The binder covers a surface made of two neighbouring regions: a patch of aromatic and aliphatic side chains edged by positive charges, and a long helix with a hydrophobic face. They belong to the target, an antitoxin SocA-like Panacea domain-containing protein from Bifidobacteriaceae.

Target sequence: MTTSLDIAAWLVSHHGNNASLSNLSLNKLCYFAQVTALSTDGKTLFDDDIQAWEYGPVCPAVYHAYKHYGRLPVRAPESHVPTLSERENRIMEKTWEKYGWLSPFDLVRLSHRKGCAWSKTYKAGENATISPQLILDSDDVKGFDASATFAHAVIETKARYSNTLRLLEDS

Starting design, a helical minibinder of 70 residues: DELEDLKAEFAKELLKVLKEMGVPDESVMREAKKKIKEILDSDDGDFSGEAVRKILEKAAEAKIEEKKNQ

Predicted starting complex, target first:
């Protein structure tokens, strides 16, 4: 049975050298991998607990395994890197394509959207469980507007203005 | 806490992007930093890519206007 630690180890192994993954971003990506699984075929990717913490969904097993990095980039998996099934690999590829380019701030913001499972679960002072059924019934499974993200704003603005400003510098 | 750290990292990344674009002299960077602080101190917490885009565009447009007047 695939665990949240397996998913985190997979992310670090496959993307940790090219993306600056942190304990924060790993936890959010594990959450969105579960969202992706549920959105795809109504089945969970892992059965480990997901809890509503102040700064978004957290897989406690992943949090505790990687917390010694603090805010620094994770350099290596903290558990055995799994061989994923064909279904699991497809889910992880979709997850990375949809969420892997987003900043940690975008990931937190997306999880906090009104109508999403975290927002329906979170209570200050509690680490309440976010159930798979609540995720299925939430706006998480409906996706998001990529153009509203921080990452998109940066990409679009750099493309739109950097060339114009360069031409003005040259004239 | 983690929220304040996220705000600080967002501000740093936005200012870094402005510098990489070649946009800001010192006064433009100062104005951008001021506007970022205003958004981050908002009580409603409504923060979106639109707000980021507006900050970047306003700074870029100010630079373009300076160049036109030279």
């Amino acid at each position: 049975m695939t665990t949240s630690l397996d998913i985190a180890a997979w992310l670090v192994s496959h993307h940790g050298n090219n993306a600056s993954l942190s304990n924060l971003s790993l936890n959010k990506l594990c959450y969105f991998a579960q969202v992706t699984a549920l959105s795809t075929d109504g089945k969970t990717l892992f059965d480990d607990d997901i809890q509503a913490w102040e700064y978004g969904p957290v897989c406690p097993a992943v949090y505790h395994a990687y917390k010694h990095y603090g805010r620094l980039p994770v350099r290596a998996p903290e558990s055995h890197v799994p061989t994923l099934s064909e279904r699991e690999n497809r889910i992880m590829e979709k997850t990375w394509e949809k969420y892997g380019w987003l900043s940690p701030f975008d990931l937190v913001r997306l999880s906090h959207r009104k109508g999403c499972a975290w927002s329906k679960t979170y209570k200050a002072g509690e680490n309440a469980t976010i159930s798979p059924q609540l995720i299925l019934d939430s706006d998480d499974v409906k996706g998001f507007d990529a153009s509203a993200t921080f990452a998109h704003a940066v990409i679009e603005t750099k493309a739109r203005y950097s060339n114009t400003l360069r031409l003005l510098e040259d004239s | 806490d983690e929220l304040e750290d996220l705000k600080a990292e967002f501000a740093k990344e936005l200012l870094k992007v402005l510098k990489e674009m070649g946009v800001p002299d010192e006064s433009v960077m100062r104005e951008a930093k001021k506007k970022i602080k205003e958004i981050l101190d908002s009580d409603d917490g409504d923060f979106s890519g639109e707000a980021v885009r507006k900050i970047l565009e306003k700074a870029a447009e100010a630079k373009i206007e300076e160049k036109k007047n030279q």

All structures here are computed predictions, and every outcome comes from assessing their interfaces, not from measurement. Each candidate is built on the best design so far, called the reference. Edited residues always belong to the binder, and the partners they touch belong to the target.

Candidate 1 changes valine 28 to isoleucine, alanine 60 to leucine and glutamate 66 to leucine. Only Ala60, in helix 3, has a steady partner, Tyr161. Is this variant predicted to be a poorer binder than the reference?

Result: No, an equivalent one, so the starting design stays. Leu60 reaches both Tyr161 and Leu165, but binder Lys63 and Ile64 lose contacts there, which may cancel the gain.

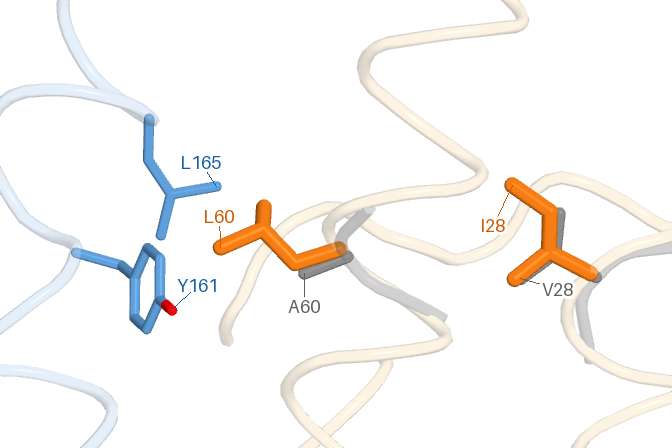
Alanine 60 to leucine and valine 28 to isoleucine, with target Tyr161 and Leu165; old side chains are gray, new ones orange and target residues blue. These views use one predicted model apiece and draw its polar contacts as dashes; the text follows the consensus of the predictions, so the two can differ.

Candidate 2 changes arginine 30 to serine, phenylalanine 47 to arginine and alanine 60 to leucine. Arg30 has no steady partner, loop residue Phe47 rests on Phe105, and Ala60 meets Tyr161. How is the predicted thermodynamic favourability of binding affected?

Result: It goes down. No reliable bound arrangement emerges. Placing a charge against the target's Phe105 ring is one plausible cause.

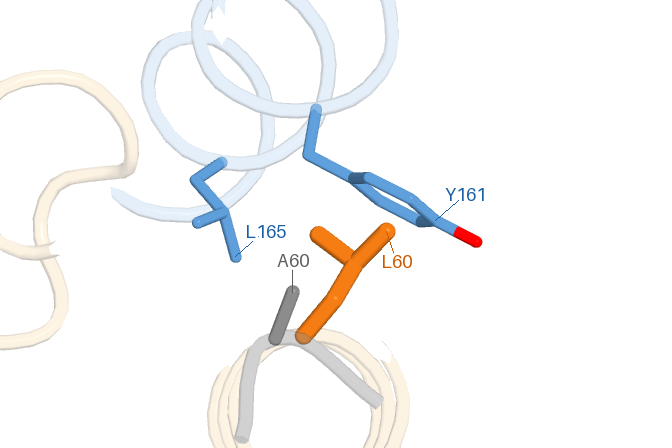
Alanine 60 to leucine, overlaid on the earlier pose, with target Tyr161 and Leu165.

Candidate 3 changes phenylalanine 10 to tryptophan, glutamate 20 to lysine and glycine 49 to leucine. Phe10 touches Phe150, Glu20 forms a salt bridge with Lys158, and Gly49 shares a backbone hydrogen bond with Ala148. Which is predicted to bind more tightly, variant or reference?

Result: The reference. The variant cannot be placed with confidence. Added bulk may crowd the interface, and Lys20 could repel the target's Lys158.

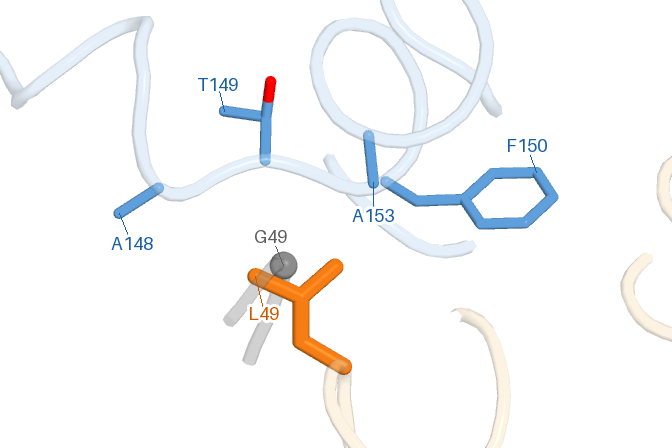
Glycine 49 to leucine, with target Ala148, Thr149, Phe150 and Ala153.

Candidate 4 changes lysine 12 to glutamate, phenylalanine 47 to methionine and valine 52 to alanine. Lys12, in helix 1, lacks a steady partner; Phe47 touches Phe105, and Val52 touches Phe150 and Ala153. What's the verdict?

Result: Favourable: predicted binding improves, and all three edits carry forward. Glu12 forms a salt bridge with Arg71, Met47 grazes Phe105 and Arg109, and Ala52 keeps Phe150. The new charge pair may help, although binder Lys67 loses its bridge to Glu169 and no edit is tested alone.

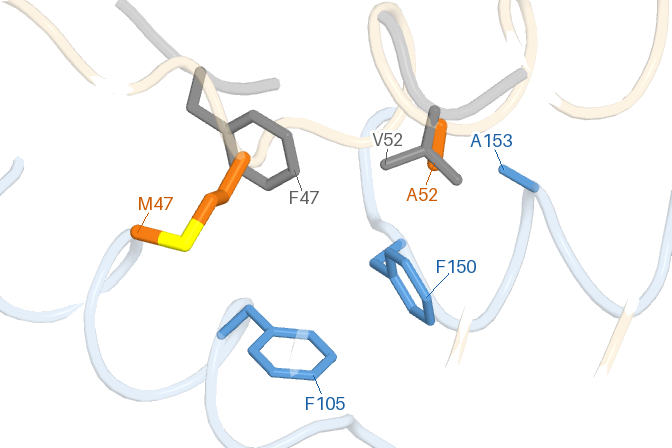
Phenylalanine 47 to methionine and valine 52 to alanine, with target Phe105, Phe150 and Ala153.

Candidate 5 changes only glutamate 9 to aspartate. Glu9, in helix 1, lies against Arg71 and Phe105. Does this edit hurt predicted binding?

Result: No, it helps, and Asp9 joins the reference. It keeps Phe105 and forms a salt bridge with Arg71. The shorter side chain probably positions the same negative charge better.

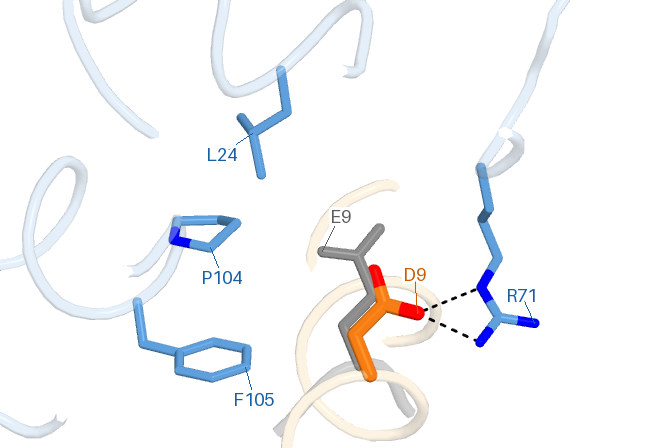
Glutamate 9 to aspartate, with target Arg71, Pro104 and Phe105.

Candidate 6 changes glutamate 13 to arginine, alanine 60 to leucine and isoleucine 64 to valine. Glu13 touches Phe105 and Phe150, Ala60 touches Tyr161, and Ile64 spans Tyr161, Thr164, Leu165 and Leu168. Ranked against the reference, which binds more strongly?

Result: The variant is predicted to be stronger and becomes the reference. Arg13 meets Ser103 and Phe150, Leu60 covers Tyr161, and Val64 keeps Tyr161 and Thr164. Binder Glu2 gains a salt bridge to Lys28, while Asp9 loses its bridge to Arg71. Earlier candidates with Leu60 bring no gain, so it may need the smaller neighbour at 64, or Arg13 may be responsible.

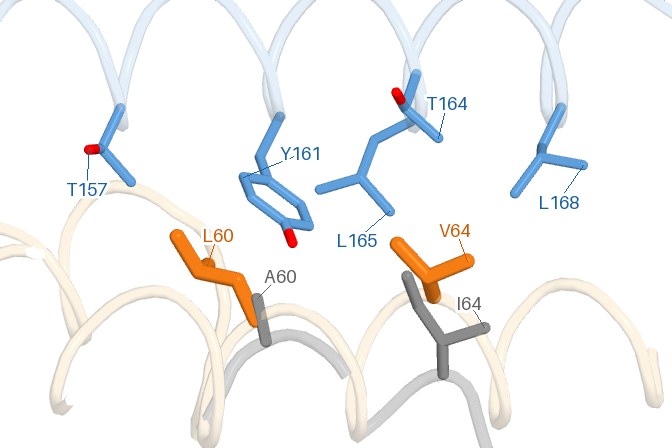
Isoleucine 64 to valine and alanine 60 to leucine, with target Tyr161, Thr164, Leu165 and Leu168.

Candidate 7 changes leucine 3 to methionine, glycine 49 to leucine and leucine 56 to valine. Leu3 touches Tyr55, Gly49 skims Arg109, Thr149, Phe150 and Ala153, and Leu56 rests on Val154 and Thr157. Is this variant a poorer binder than the reference?

Result: Yes, it is predicted to be far poorer, with no dependable pose. Leucine may not fit at 49, and valine may be too short at 56.

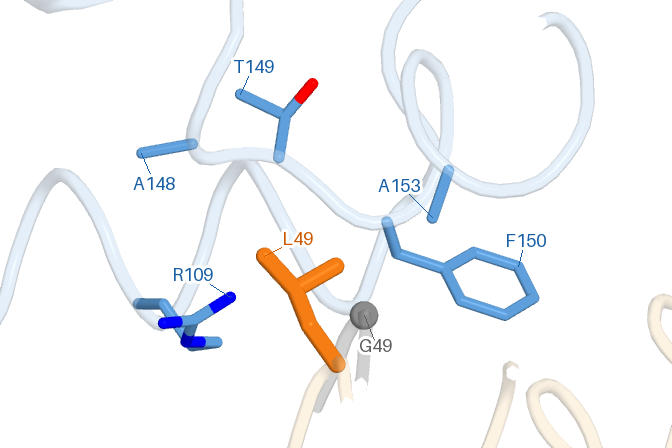
Glycine 49 to leucine, with target Arg109, Thr149, Phe150 and Ala153.

Candidate 8 changes arginine 53 to asparagine, lysine 63 to histidine and valine 64 to methionine, all in helix 3. Arg53 touches Ala153 and pairs with Glu156, close to the like-charged Arg160. Lys63 meets Leu165, and Val64 meets Tyr161 and Thr164. How is the computed favourability of binding affected?

Result: It drops sharply, and the binder's placement becomes uncertain. Asparagine cannot keep the salt bridge to the target's Glu156, which may contribute.

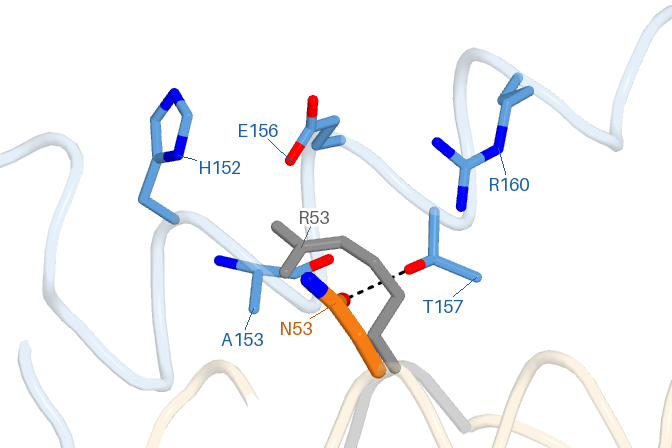
Arginine 53 to asparagine, with target Ala153, Glu156 and Arg160.

Candidate 9 changes glutamate 2 to leucine, methionine 47 to phenylalanine and valine 64 to isoleucine. Glu2 touches Leu24 and Tyr55 and pairs with Lys28; Met47 touches Phe105, and Val64 touches Tyr161 and Thr164. Which is expected to bind more tightly, variant or reference?

Result: The reference, by a wide margin. Leu2 keeps only Tyr55, and Phe47 meets Phe105. Ile64 adds Leu165 and Leu168, but binder Lys63 and Lys67 leave Leu165. The missing salt bridge or crowding beside binder Leu60 could be to blame.

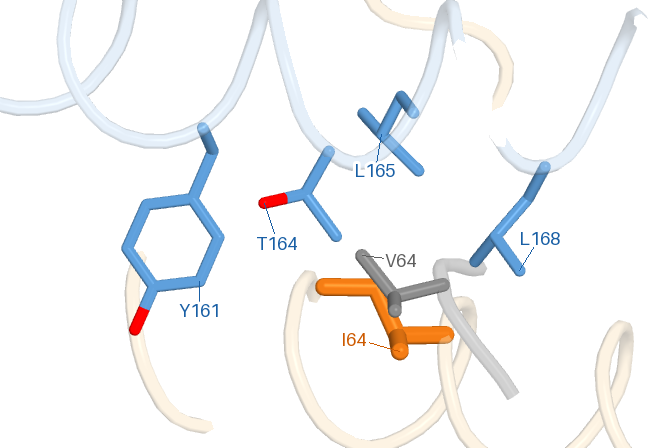
Valine 64 to isoleucine, with target Tyr161, Thr164, Leu165 and Leu168.

Candidate 10 changes only methionine 21 to glutamine. Met21, in helix 1, lies against Lys158, Tyr161 and Ser162. What's the verdict?

Result: Unfavourable, with weaker predicted binding. Gln21 hydrogen-bonds to Ser162 but gives up Lys158 and Tyr161. The polar bond apparently cannot repay the lost hydrophobic packing.

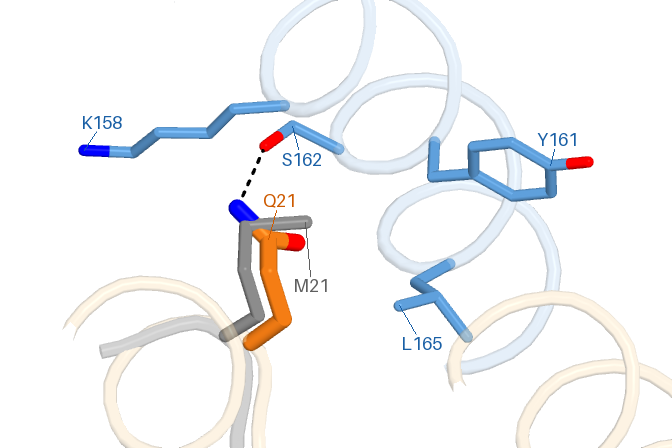
Methionine 21 to glutamine, with target Lys158, Tyr161 and Ser162.

Candidate 11 changes glutamate 2 to tyrosine, glycine 49 to tyrosine and glutamate 57 to aspartate. Glu2 pairs with Lys28, Gly49 lightly brushes the target around Phe150, and Glu57 pairs with Arg160 and touches Tyr161. Do these edits hurt modelled binding?

Result: Yes, severely. Tyr2 touches Leu24, Tyr55 and Tyr63, Tyr49 packs around His152 and hydrogen-bonds to Glu156, and Asp57 keeps both partners. These contacts do not explain so large a drop, though losing the bridge to Lys28 may matter.

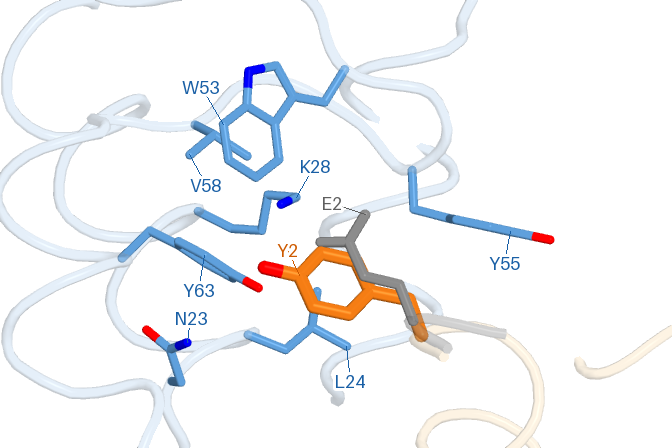
Glutamate 2 to tyrosine, with target Leu24, Lys28, Tyr55 and Tyr63.

Candidate 12 changes glutamate 2 to methionine, leucine 14 to glutamate and serine 48 to asparagine. Glu2 pairs with Lys28, Leu14 rests on Phe150, and Ser48 grazes Phe105, Arg109 and Phe150. How does the variant rank against the reference?

Result: The reference is predicted to bind far more strongly. The variant finds no convincing pose, perhaps because it removes a charge pair and puts an acid against the target's hydrophobic Phe150.

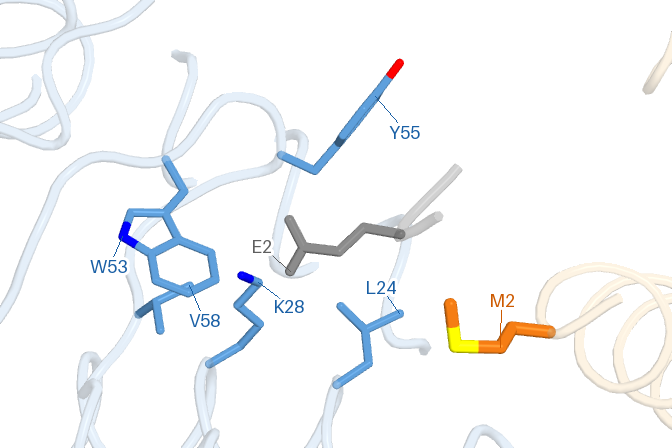
Glutamate 2 to methionine, overlaid on the earlier pose, with target Leu24, Lys28 and Tyr55.

Candidate 13 changes aspartate 9 to glutamate, glutamate 20 to glutamine and alanine 52 to asparagine. Asp9 now touches Pro104, Glu20 pairs with Lys158, and Ala52 sits on Phe150. Is this variant expected to be a poorer binder?

Result: Yes, much poorer, and its pose is unresolved. Neutral Gln20 cannot form a salt bridge, and polar Asn52 may suit the target's Phe150 badly.

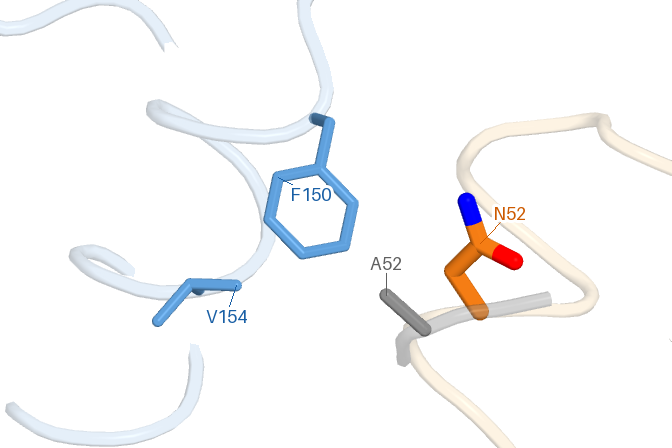
Alanine 52 to asparagine, overlaid on the earlier pose, with target Phe150 and Val154.

Candidate 14 changes methionine 47 to threonine, arginine 53 to histidine and lysine 68 to leucine. Met47 touches Phe105, Arg53 meets Ala153 and pairs with Glu156, and Lys68 touches Leu168. What happens to the predicted favourability of binding?

Result: It falls steeply. Thr47 hydrogen-bonds to the Ala148 backbone and His53 to Thr157, while Leu68 has no steady partner. The new bonds seem not to replace the lost salt bridge and packing.

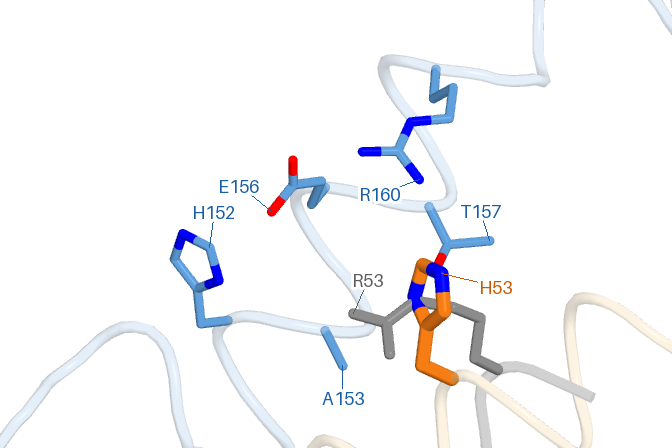
Arginine 53 to histidine, with target Ala153, Glu156 and Thr157.

Candidate 15 changes glutamate 2 to serine, glutamate 20 to tryptophan and methionine 21 to glutamine. The glutamates pair with Lys28 and Lys158 respectively, and Met21 touches Lys158, Tyr161 and Ser162. Which is predicted to bind more tightly, variant or reference?

Result: The reference, by far. No trustworthy pose appears. Removing both acids probably compounds the cost seen with Gln21 alone.

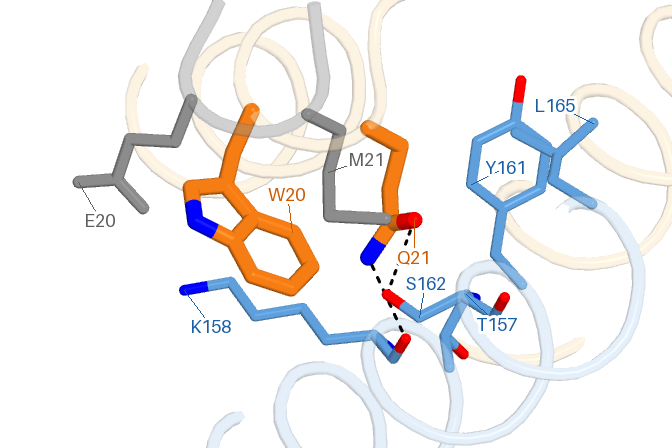
Methionine 21 to glutamine and glutamate 20 to tryptophan, with target Lys158, Tyr161 and Ser162.

Candidate 16 changes glutamate 2 to alanine, leucine 6 to phenylalanine and glutamate 57 to aspartate. Glu2 pairs with Lys28, Leu6 nestles among Leu24, Tyr55, Pro104, Phe105 and Val108, and Glu57 meets Arg160 and Tyr161. Do these edits hurt predicted binding?

Result: Yes, they do. Ala2 keeps only Tyr55, Phe6 loses Tyr55, and Asp57 retains its salt bridge but leaves Tyr161. Any of these losses could contribute.

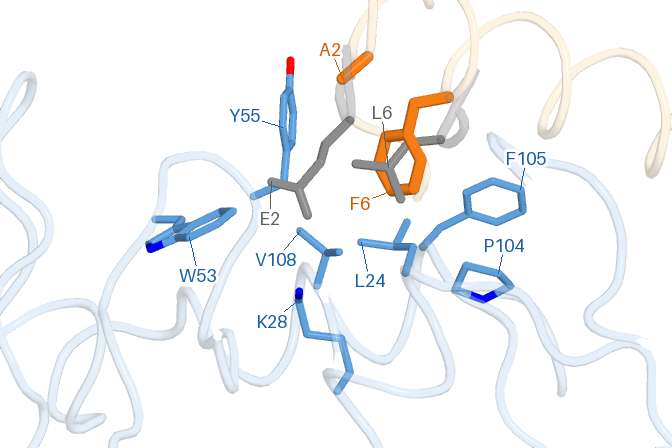
Leucine 6 to phenylalanine and glutamate 2 to alanine, with target Leu24, Lys28, Tyr55 and Phe105.

The best design is candidate 6, which also carries the edits of candidates 4 and 5. It has a confidently modelled interface and is predicted to bind far better than the start.

Final sequence: DELEDLKADFAERLLKVLKEMGVPDESVMREAKKKIKEILDSDDGDMSGEAARKILEKALEAKVEEKKNQ

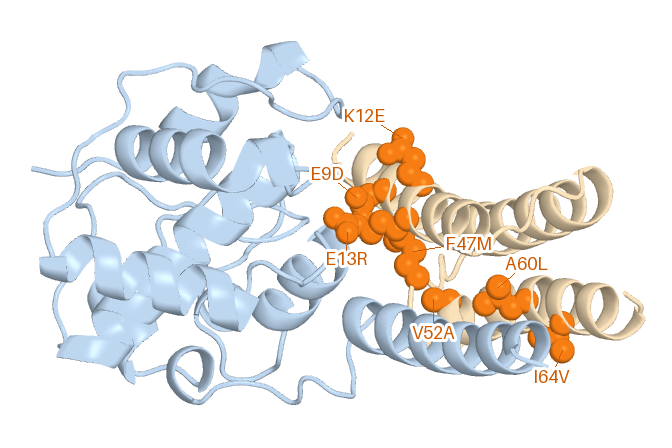
The final complex, with the target pale blue, the binder pale orange and side chains that differ from the start as orange spheres.

The predictions favour a hydrophobic centre with closely fitted side chains. Binder Leu6 and Met47 cover the patch around the target's Phe105, while binder Phe10, Leu14 and a small Ala52 surround Phe150. Binder Met21, Leu56, Leu60 and Val64 follow the target's long helix, mostly around Tyr161.

Around that centre they favour complementary charges: binder Glu2, Glu12, Glu20 and Glu57 facing target Lys28, Arg71, Lys158 and Arg160 respectively, and binder Arg53 facing Glu156. Only two preferences are isolated by single edits, aspartate over glutamate at 9 and methionine over glutamine at 21. The combined edits suggest avoiding bulk at binder position 49, polar side chains at 14, 47 and 52, and loss of the charges at 2, 20 and 53, even in exchange for extra contacts.